# Substitutions in a minibinder against the AP-2 complex subunit sigma

The target was the AP-2 complex subunit sigma.

Target sequence: MVLSFILVQNRQGKTRLAKWYAPYSDEEKVKLKGEVHRLVAPRDQKYQSNFVEFKRSTKIVYRRYAGLFFCACVDATDNELAYLEAIHFFVEVLDQFFGNVCELDLVFNFYKVYAILDEVFLAGEIEETSKQVVLTRLEHLDKLE

Starting binder sequence: MTLYFTEDYILIEQDDSDGSTFEMMYDFNDDDLSEEELEELKREFFRKLEKFQKQGFEVKIIR

A model of the two together, with the target as the first chain:
């Protein structure tokens, strides 16, 4: 399973979080952020799938939650359902910690968001899918704040 | 992890040992916040950043 990047964007296309697993230039990052937004934002979440072809060799797997788009760019041959589950899991853990997953809460709690993302995804791979394991590890991190 | 706190935005960056990079950004002009709401938000962020700086994190405040 190969993950190229993760983006969290609002409805206006502003990126609040990016994780880049492949080497991209600053210019490429700006273009990718815009391309992903234009691709996922107009889609009808009720009638269209949560994945879409992107740049021939990859696909965007995404989930909409609380006005935010949680997007992962993965290899076209990867199991999109596994990534959808991983995105859902990431959002569930965030929701458990913050009670309301909104863009200000993500930025204000940047260190916990970083830690959760790293627990779920490591080195461009899905790493941990057990909610209790992640929550237990994050309780330890609360003592560092 | 490096935090940039400026008049216009917050930028958070981390280069990880596996070669990946993490970024978070909040542009203070992105939302329809009143000046009062925006100033309170900036004060809350500033307090958070001071705590992080005392814990040894690199914080760059640009005003």

All structures and binding outcomes were predicted by a computer model of the interface, and none was measured.

1. The first variant changed binder Thr21 to Pro and Glu44 to Arg. Thr21, in the third strand, had shared a backbone hydrogen bond with target Trp20, while helix residue Glu44 lay against target Phe108. The variant ranked worse than the starting design, which remained the baseline. Pro21 kept the backbone bond, but Arg44 only grazed Phe108, and binder Glu23 lost its contacts with Trp20. Either substitution could have been responsible.

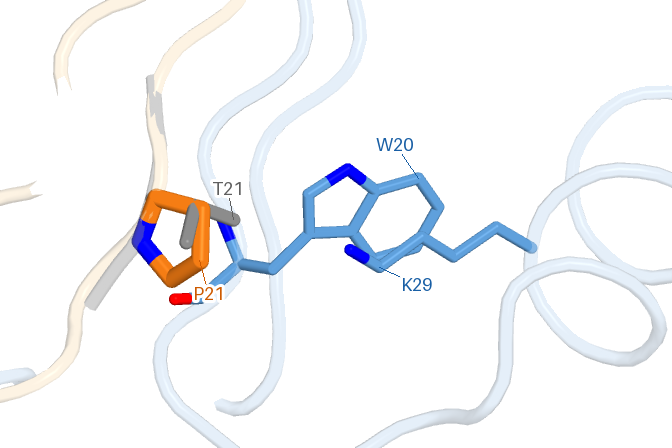
Thr21 to Pro near target Trp20 and Lys29, with the old side chain in gray, the new in orange and target residues in blue. In every panel, a dashed line is a polar contact in that particular model; the text follows the consensus of the predictions, so the two can differ.

2. Met25 to Phe altered a third-strand residue whose backbone paired with target Arg16. Predicted binding was essentially unchanged, and the baseline stood. The pairing persisted, as suits a bond made without the side chain.

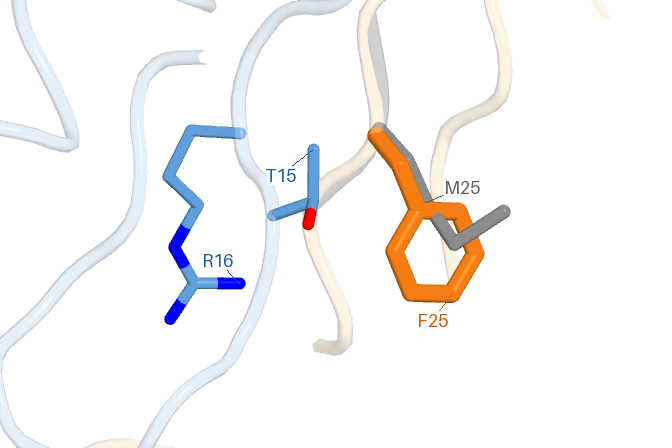
Met25 to Phe beside target Thr15 and Arg16.

3. Asp16 to Ile was combined with Met24 to Asp. Asp16, in the second strand, had formed a salt bridge with target Lys19 and a hydrogen bond with target Tyr114. Met24, in the third, had sat among target Leu17, Leu106, Val107, Phe110 and Val113. The variant was predicted to bind far more weakly and was discarded. It could not be placed reliably on the target. Burying a charge among hydrophobic residues was a plausible cause, although removing the polar contacts of Asp16 may also have mattered.

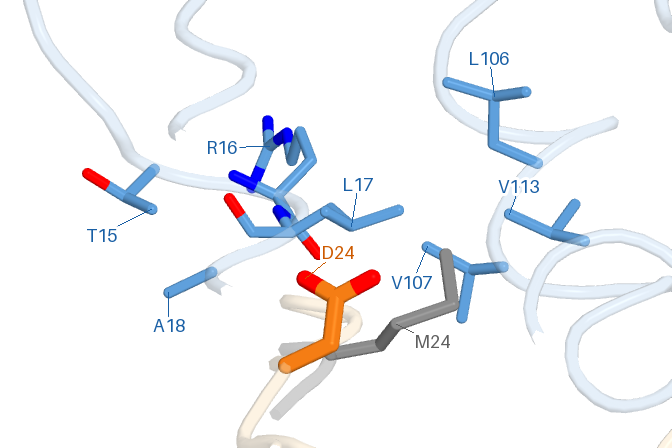
Met24 to Asp, overlaid on the earlier design's pose, with target residues including Leu17, Leu106, Val107 and Val113.

4. Leu3 to Ser and Asp30 to Glu changed, respectively, a first-strand residue touching target Phe110 and a loop residue salt-bridged to target Arg16. Together they were expected to hurt and were not kept. Glu30 preserved the bridge, but Ser3 made no lasting target contact, suggesting a cost from lost hydrophobic packing.

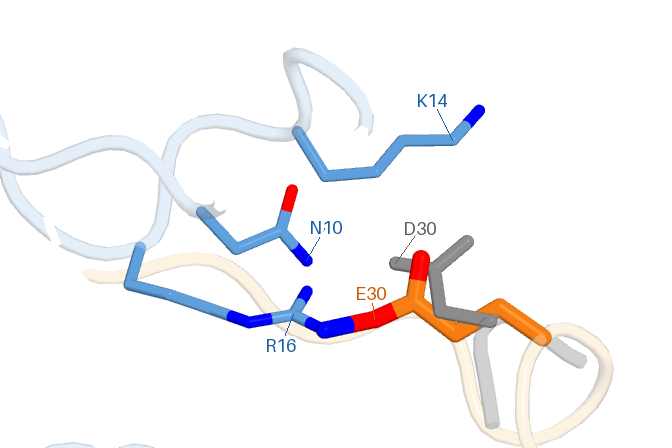
Asp30 to Glu with target Asn10, Lys14 and Arg16.

5. Asp30 to Glu was then made alone, at the loop position contacting target Lys14 and Arg16. It ranked level with the baseline, which was retained. The salt bridge survived, although the longer side chain approached the like charge of target Glu103. This result pointed to Leu3 to Ser as the likely liability in variant 4.

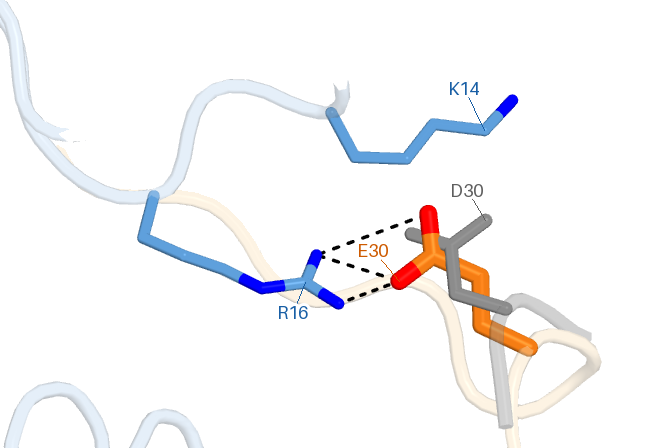
Asp30 to Glu beside target Lys14 and Arg16.

6. Asp31 to Tyr was paired with Glu44 to Tyr. Loop residue Asp31 had lain near the similarly charged target Glu103, and Glu44 against target Phe108. Predicted binding weakened, so neither was adopted. Tyr31 hydrogen-bonded to target Asn10 and Glu103, and Tyr44 still met Phe108, but binder Lys48 lost its packing there. These largely favorable-looking contacts did not clearly explain the result.

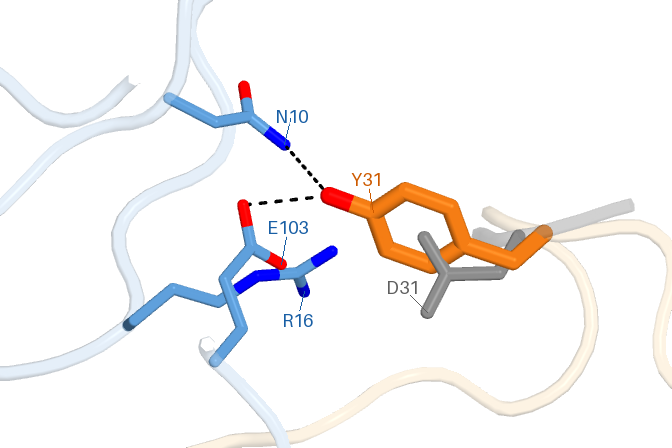
Asp31 to Tyr with target Asn10, Arg16 and Glu103.

7. Lys51 to Arg and Phe52 to Leu were made together in the helix. Lys51 had scarcely reached target Glu145, whereas Phe52 had contacted target Phe110, Tyr111 and Glu145. The variant was predicted to bind more tightly and became the baseline. Arg51 remained peripheral, while Leu52 met target Phe110, Tyr111 and Leu144. The smaller side chain may have fitted this hydrophobic surface better, but neither substitution was isolated.

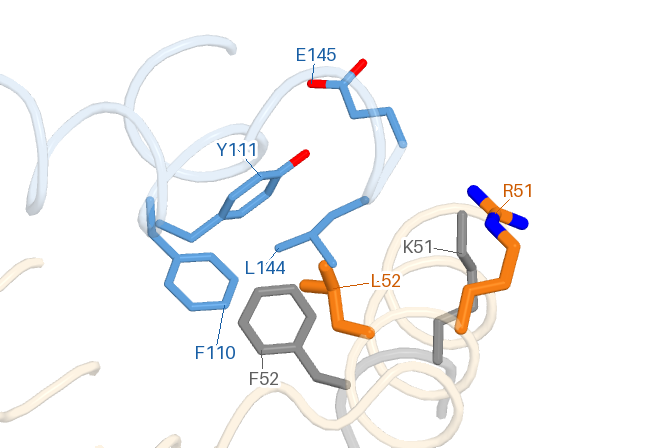
Phe52 to Leu and Lys51 to Arg with target Phe110, Tyr111, Leu144 and Glu145.

8. Thr21 to Ile replaced the strand residue paired with the backbone of target Trp20. The ranking hardly moved, and threonine stayed. Isoleucine, likewise β-branched and suited to strands, preserved the pairing and added packing against Trp20 without evident benefit.

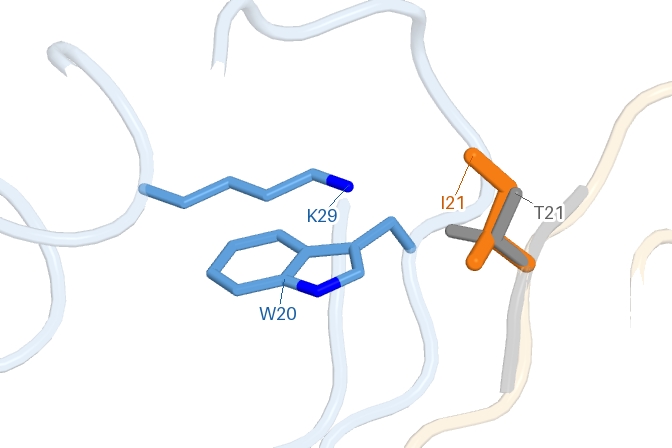
Thr21 to Ile near target Trp20 and Lys29.

9. Ile10 to Phe accompanied Met25 to Asp. Ile10, in the second strand, had touched target Val107, and Met25 had paired with target Arg16. This variant ranked worse and was dropped. Asp25 gained a salt bridge to Arg16 and Phe10 still touched Val107, but binder Phe45 lost contact with that valine. The larger ring may have disturbed neighboring packing, or aspartate may have destabilized its strand.

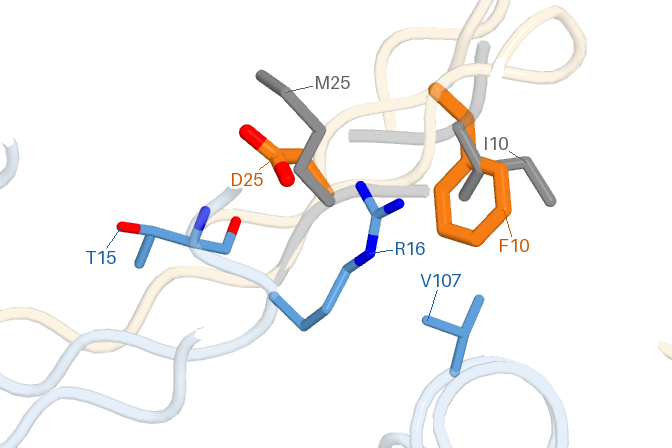
Met25 to Asp and Ile10 to Phe with target Thr15, Arg16 and Val107.

10. Ile10 to Val and Phe57 to Tyr altered, respectively, the contact with target Val107 and a loop residue resting on target Tyr111. Much weaker binding was predicted, leaving the baseline in place. Neither new residue held a consistent target contact, and binder Met1, Leu3 and Met24 each lost some packing. A shorter side chain or an added hydroxyl may have unsettled the wider hydrophobic interface.

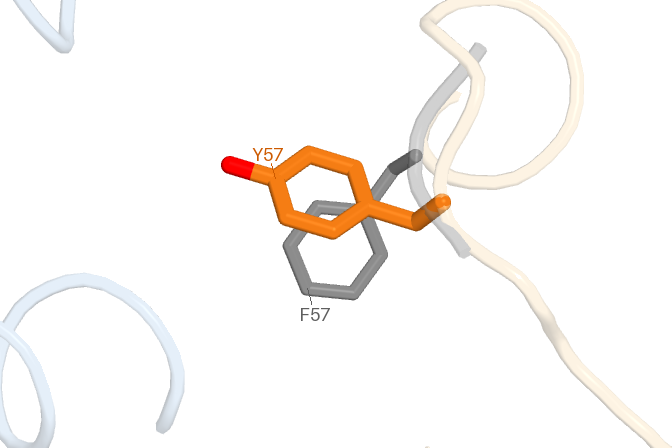
Phe57 to Tyr, with the old binder overlaid on the new pose and no target residue near enough to draw.

11. Met24 to Ile, facing the target's hydrophobic pocket, was combined with Gln55 to Met, at a helix position touching target Leu144. The pair was expected neither to help nor to hurt and was not retained. Ile24 kept its pocket contacts except target Val113, while Met55 only brushed Leu144. The pocket appeared to tolerate another nonpolar shape.

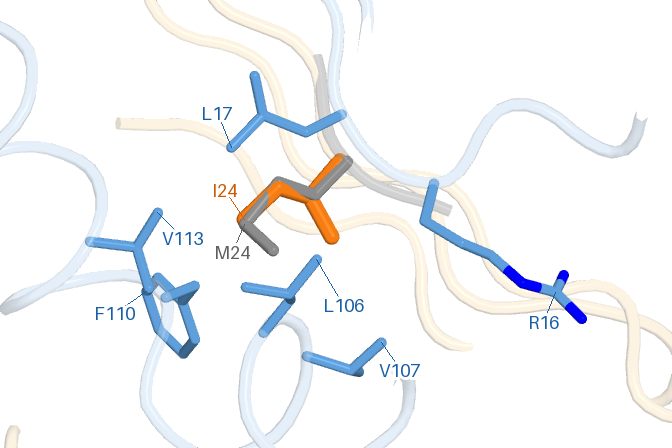
Met24 to Ile with target residues including Leu17, Leu106, Val107, Phe110 and Val113.

12. Phe57 to Ile changed only the loop residue lying against target Tyr111. It ranked better and joined Arg51 and Leu52 in the baseline. Ile57 touched both Tyr111 and target Leu144, binder Val59 reached target Phe110, and binder Gln55 gained a hydrogen bond to the backbone of target Lys143. The compact aliphatic side chain probably let this region settle against the target's C-terminal tail.

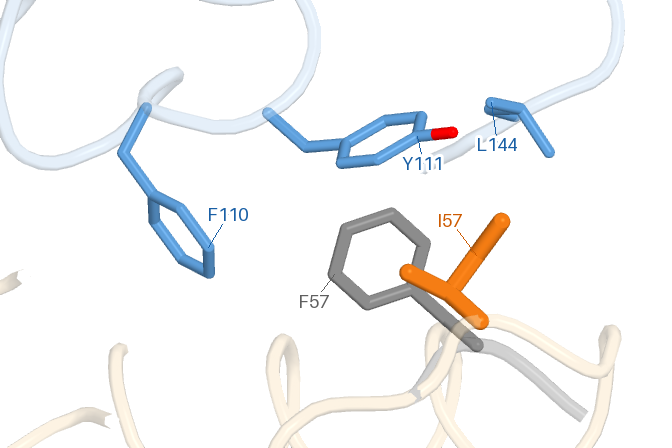
Phe57 to Ile with target Phe110, Tyr111 and Leu144.

13. Gln55 to Met was next made alone. In this baseline, glutamine hydrogen-bonded to the backbones of target Lys143 and Glu145 and touched target Leu144. The substitution was expected to hurt and was rejected. Met55 rested against Glu145 but could not replace the amide's bonds. Their absence from the earlier baseline may explain why variant 11 had tolerated methionine.

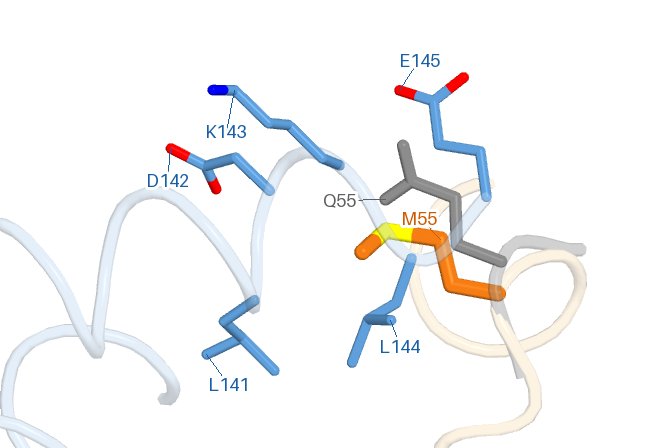
Gln55 to Met beside target Leu141 through Glu145.

14. Glu23 to Asp shortened a third-strand residue that bonded to target Ala18 and Trp20 and formed salt bridges with target Lys29 and Lys33. Predicted binding was about the same, and glutamate remained. Asp23 kept the hydrogen bonds but lost the bridges, suggesting that those charge pairs contributed little.

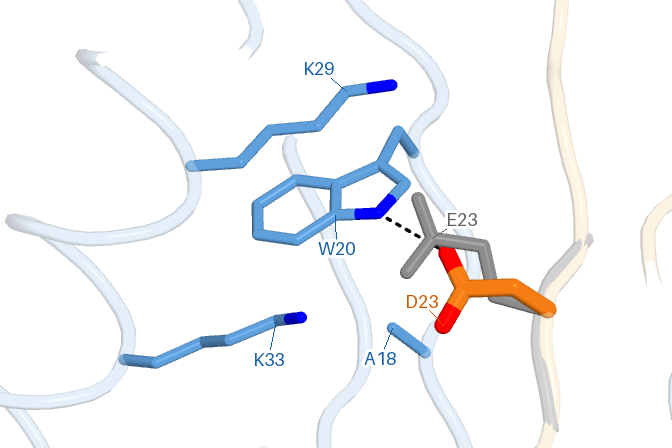
Glu23 to Asp with target Ala18, Trp20, Lys29 and Lys33.

15. Met25 to Phe, at the backbone pairing with target Arg16, was combined with Gln55 to Met, at the hydrogen bonds to the target's tail. The variant was predicted to bind more weakly and was set aside. Phe25 maintained the pairing, whereas Met55 merely touched target Leu144. Given variants 2 and 13, losing the glutamine was the likelier cause.

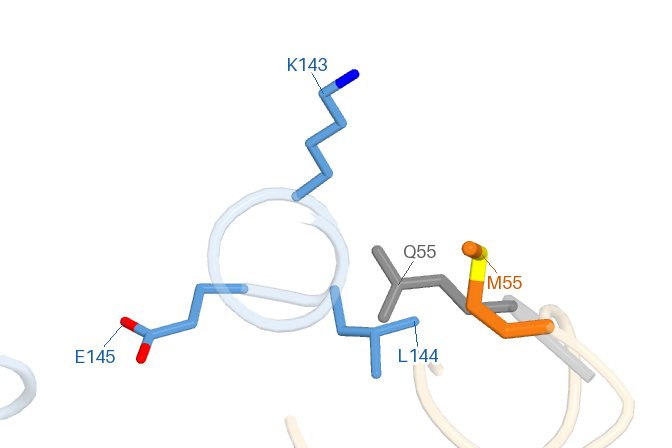
Gln55 to Met with target Lys143, Leu144 and Glu145.

16. Arg51 to Lys reverted a helix residue that now lay against target Glu145 and formed a salt bridge with it. The variant ranked alongside the baseline, which kept arginine. Lys51 retained the packing without the bridge. This tolerance suggested that Leu52 had mattered more in variant 7, although the background had since changed.

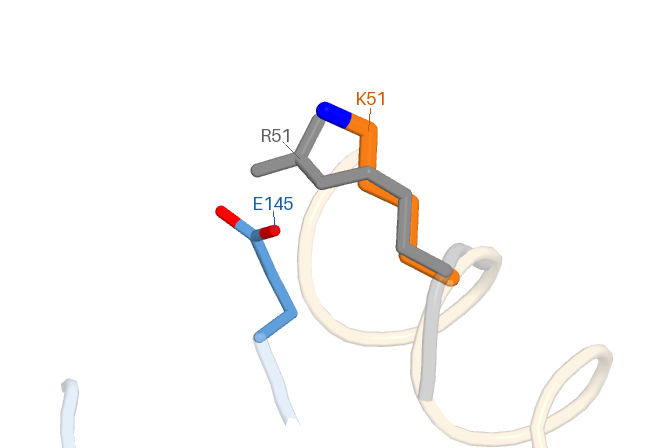
Arg51 to Lys beside target Glu145.

17. Met24 to Ile was made alone in the pocket lined by target Leu17, Leu106, Val107, Phe110 and Val113. No appreciable change in binding was predicted, and methionine stayed. Ile24 no longer reached Leu106 or Val113, so the remaining hydrophobic contacts apparently sufficed.

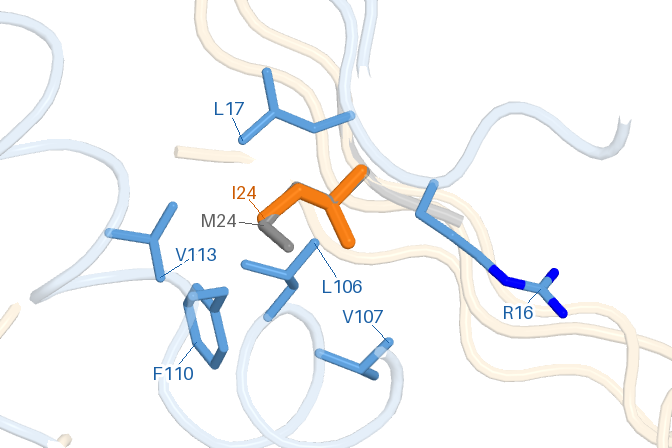
Met24 to Ile among target Arg16, Leu17, Leu106, Val107, Phe110 and Val113.

18. Thr21 to Ile and Met25 to Phe changed strand residues paired with target Trp20 and Arg16, respectively. The combination ranked about equally and was not carried forward. The backbone bonds persisted and Ile21 again leaned on Trp20, consistent with strand pairing mattering more here than these side chains.

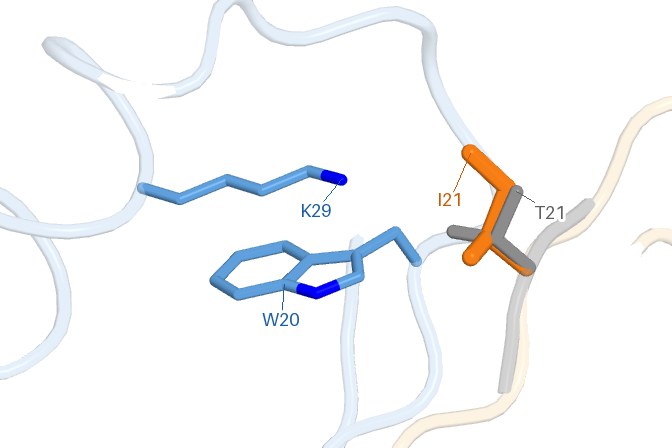
Thr21 to Ile with target Trp20 and Lys29.

19. Arg51 to Lys was combined with Leu52 to Tyr. Arg51 had formed a salt bridge with target Glu145, and Leu52 had touched target Phe110 and Glu145. The pair ranked worse, so the baseline held. Lys51 still touched Glu145 and Tyr52 met target Phe110, Tyr111 and Leu144, but binder Gln55 lost its bond to Glu145 and binder Val59 left Phe110. Since lysine alone had been neutral, the bulkier tyrosine was probably responsible.

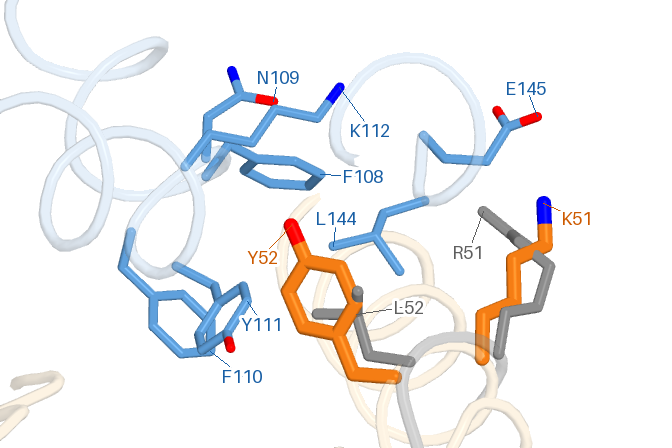
Leu52 to Tyr and Arg51 to Lys with target residues including Phe110, Tyr111, Leu144 and Glu145.

The best design overall was variant 12, which carried Lys51 to Arg, Phe52 to Leu and Phe57 to Ile. It ranked far better than the starting design, and its interface was predicted with confidence.

Final binder sequence: MTLYFTEDYILIEQDDSDGSTFEMMYDFNDDDLSEEELEELKREFFRKLERLQKQGIEVKIIR

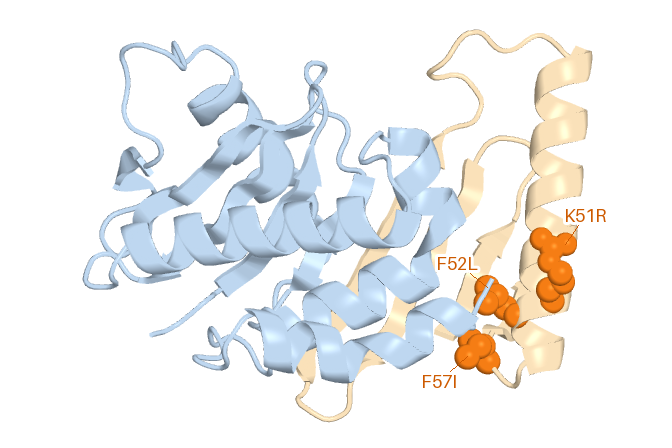
The final complex, with the target in pale blue, the binder in pale orange and side chains that differ from the start as orange spheres.

The predictions favored a binder that paired its third strand with the backbone of target Arg16, Ala18 and Trp20 and covered the hydrophobic surface around target Val107, Phe108, Phe110 and Tyr111. The pairing positions were fairly permissive, accepting Ile21, Asp23 and Phe25. On the hydrophobic side, the predictions favored Met or Ile at binder position 24 and the retention of Leu3 and Ile10. Binder Phe22, Tyr26, Phe45 and Leu49 also supplied packing but were never varied. Near the target's tail, the preferred arrangement combined medium-sized aliphatic residues, Leu52 and Ile57, with the hydrogen-bonding amide of Gln55, while position 51 accepted Arg or Lys.

The predictions argued against serine at binder position 3, aromatic rings at 52 and 57, and methionine at 55 once glutamine bonded to the target's tail. A buried charge at 24, isoleucine at 16, proline at 21, aspartate at 25, tyrosine at 31 and replacements of Ile10 or Glu44 also warranted caution, though each was seen only alongside another substitution. Overall, the predictions favored well-fitted nonpolar packing and hydrogen bonds to the target's backbone over peripheral salt bridges.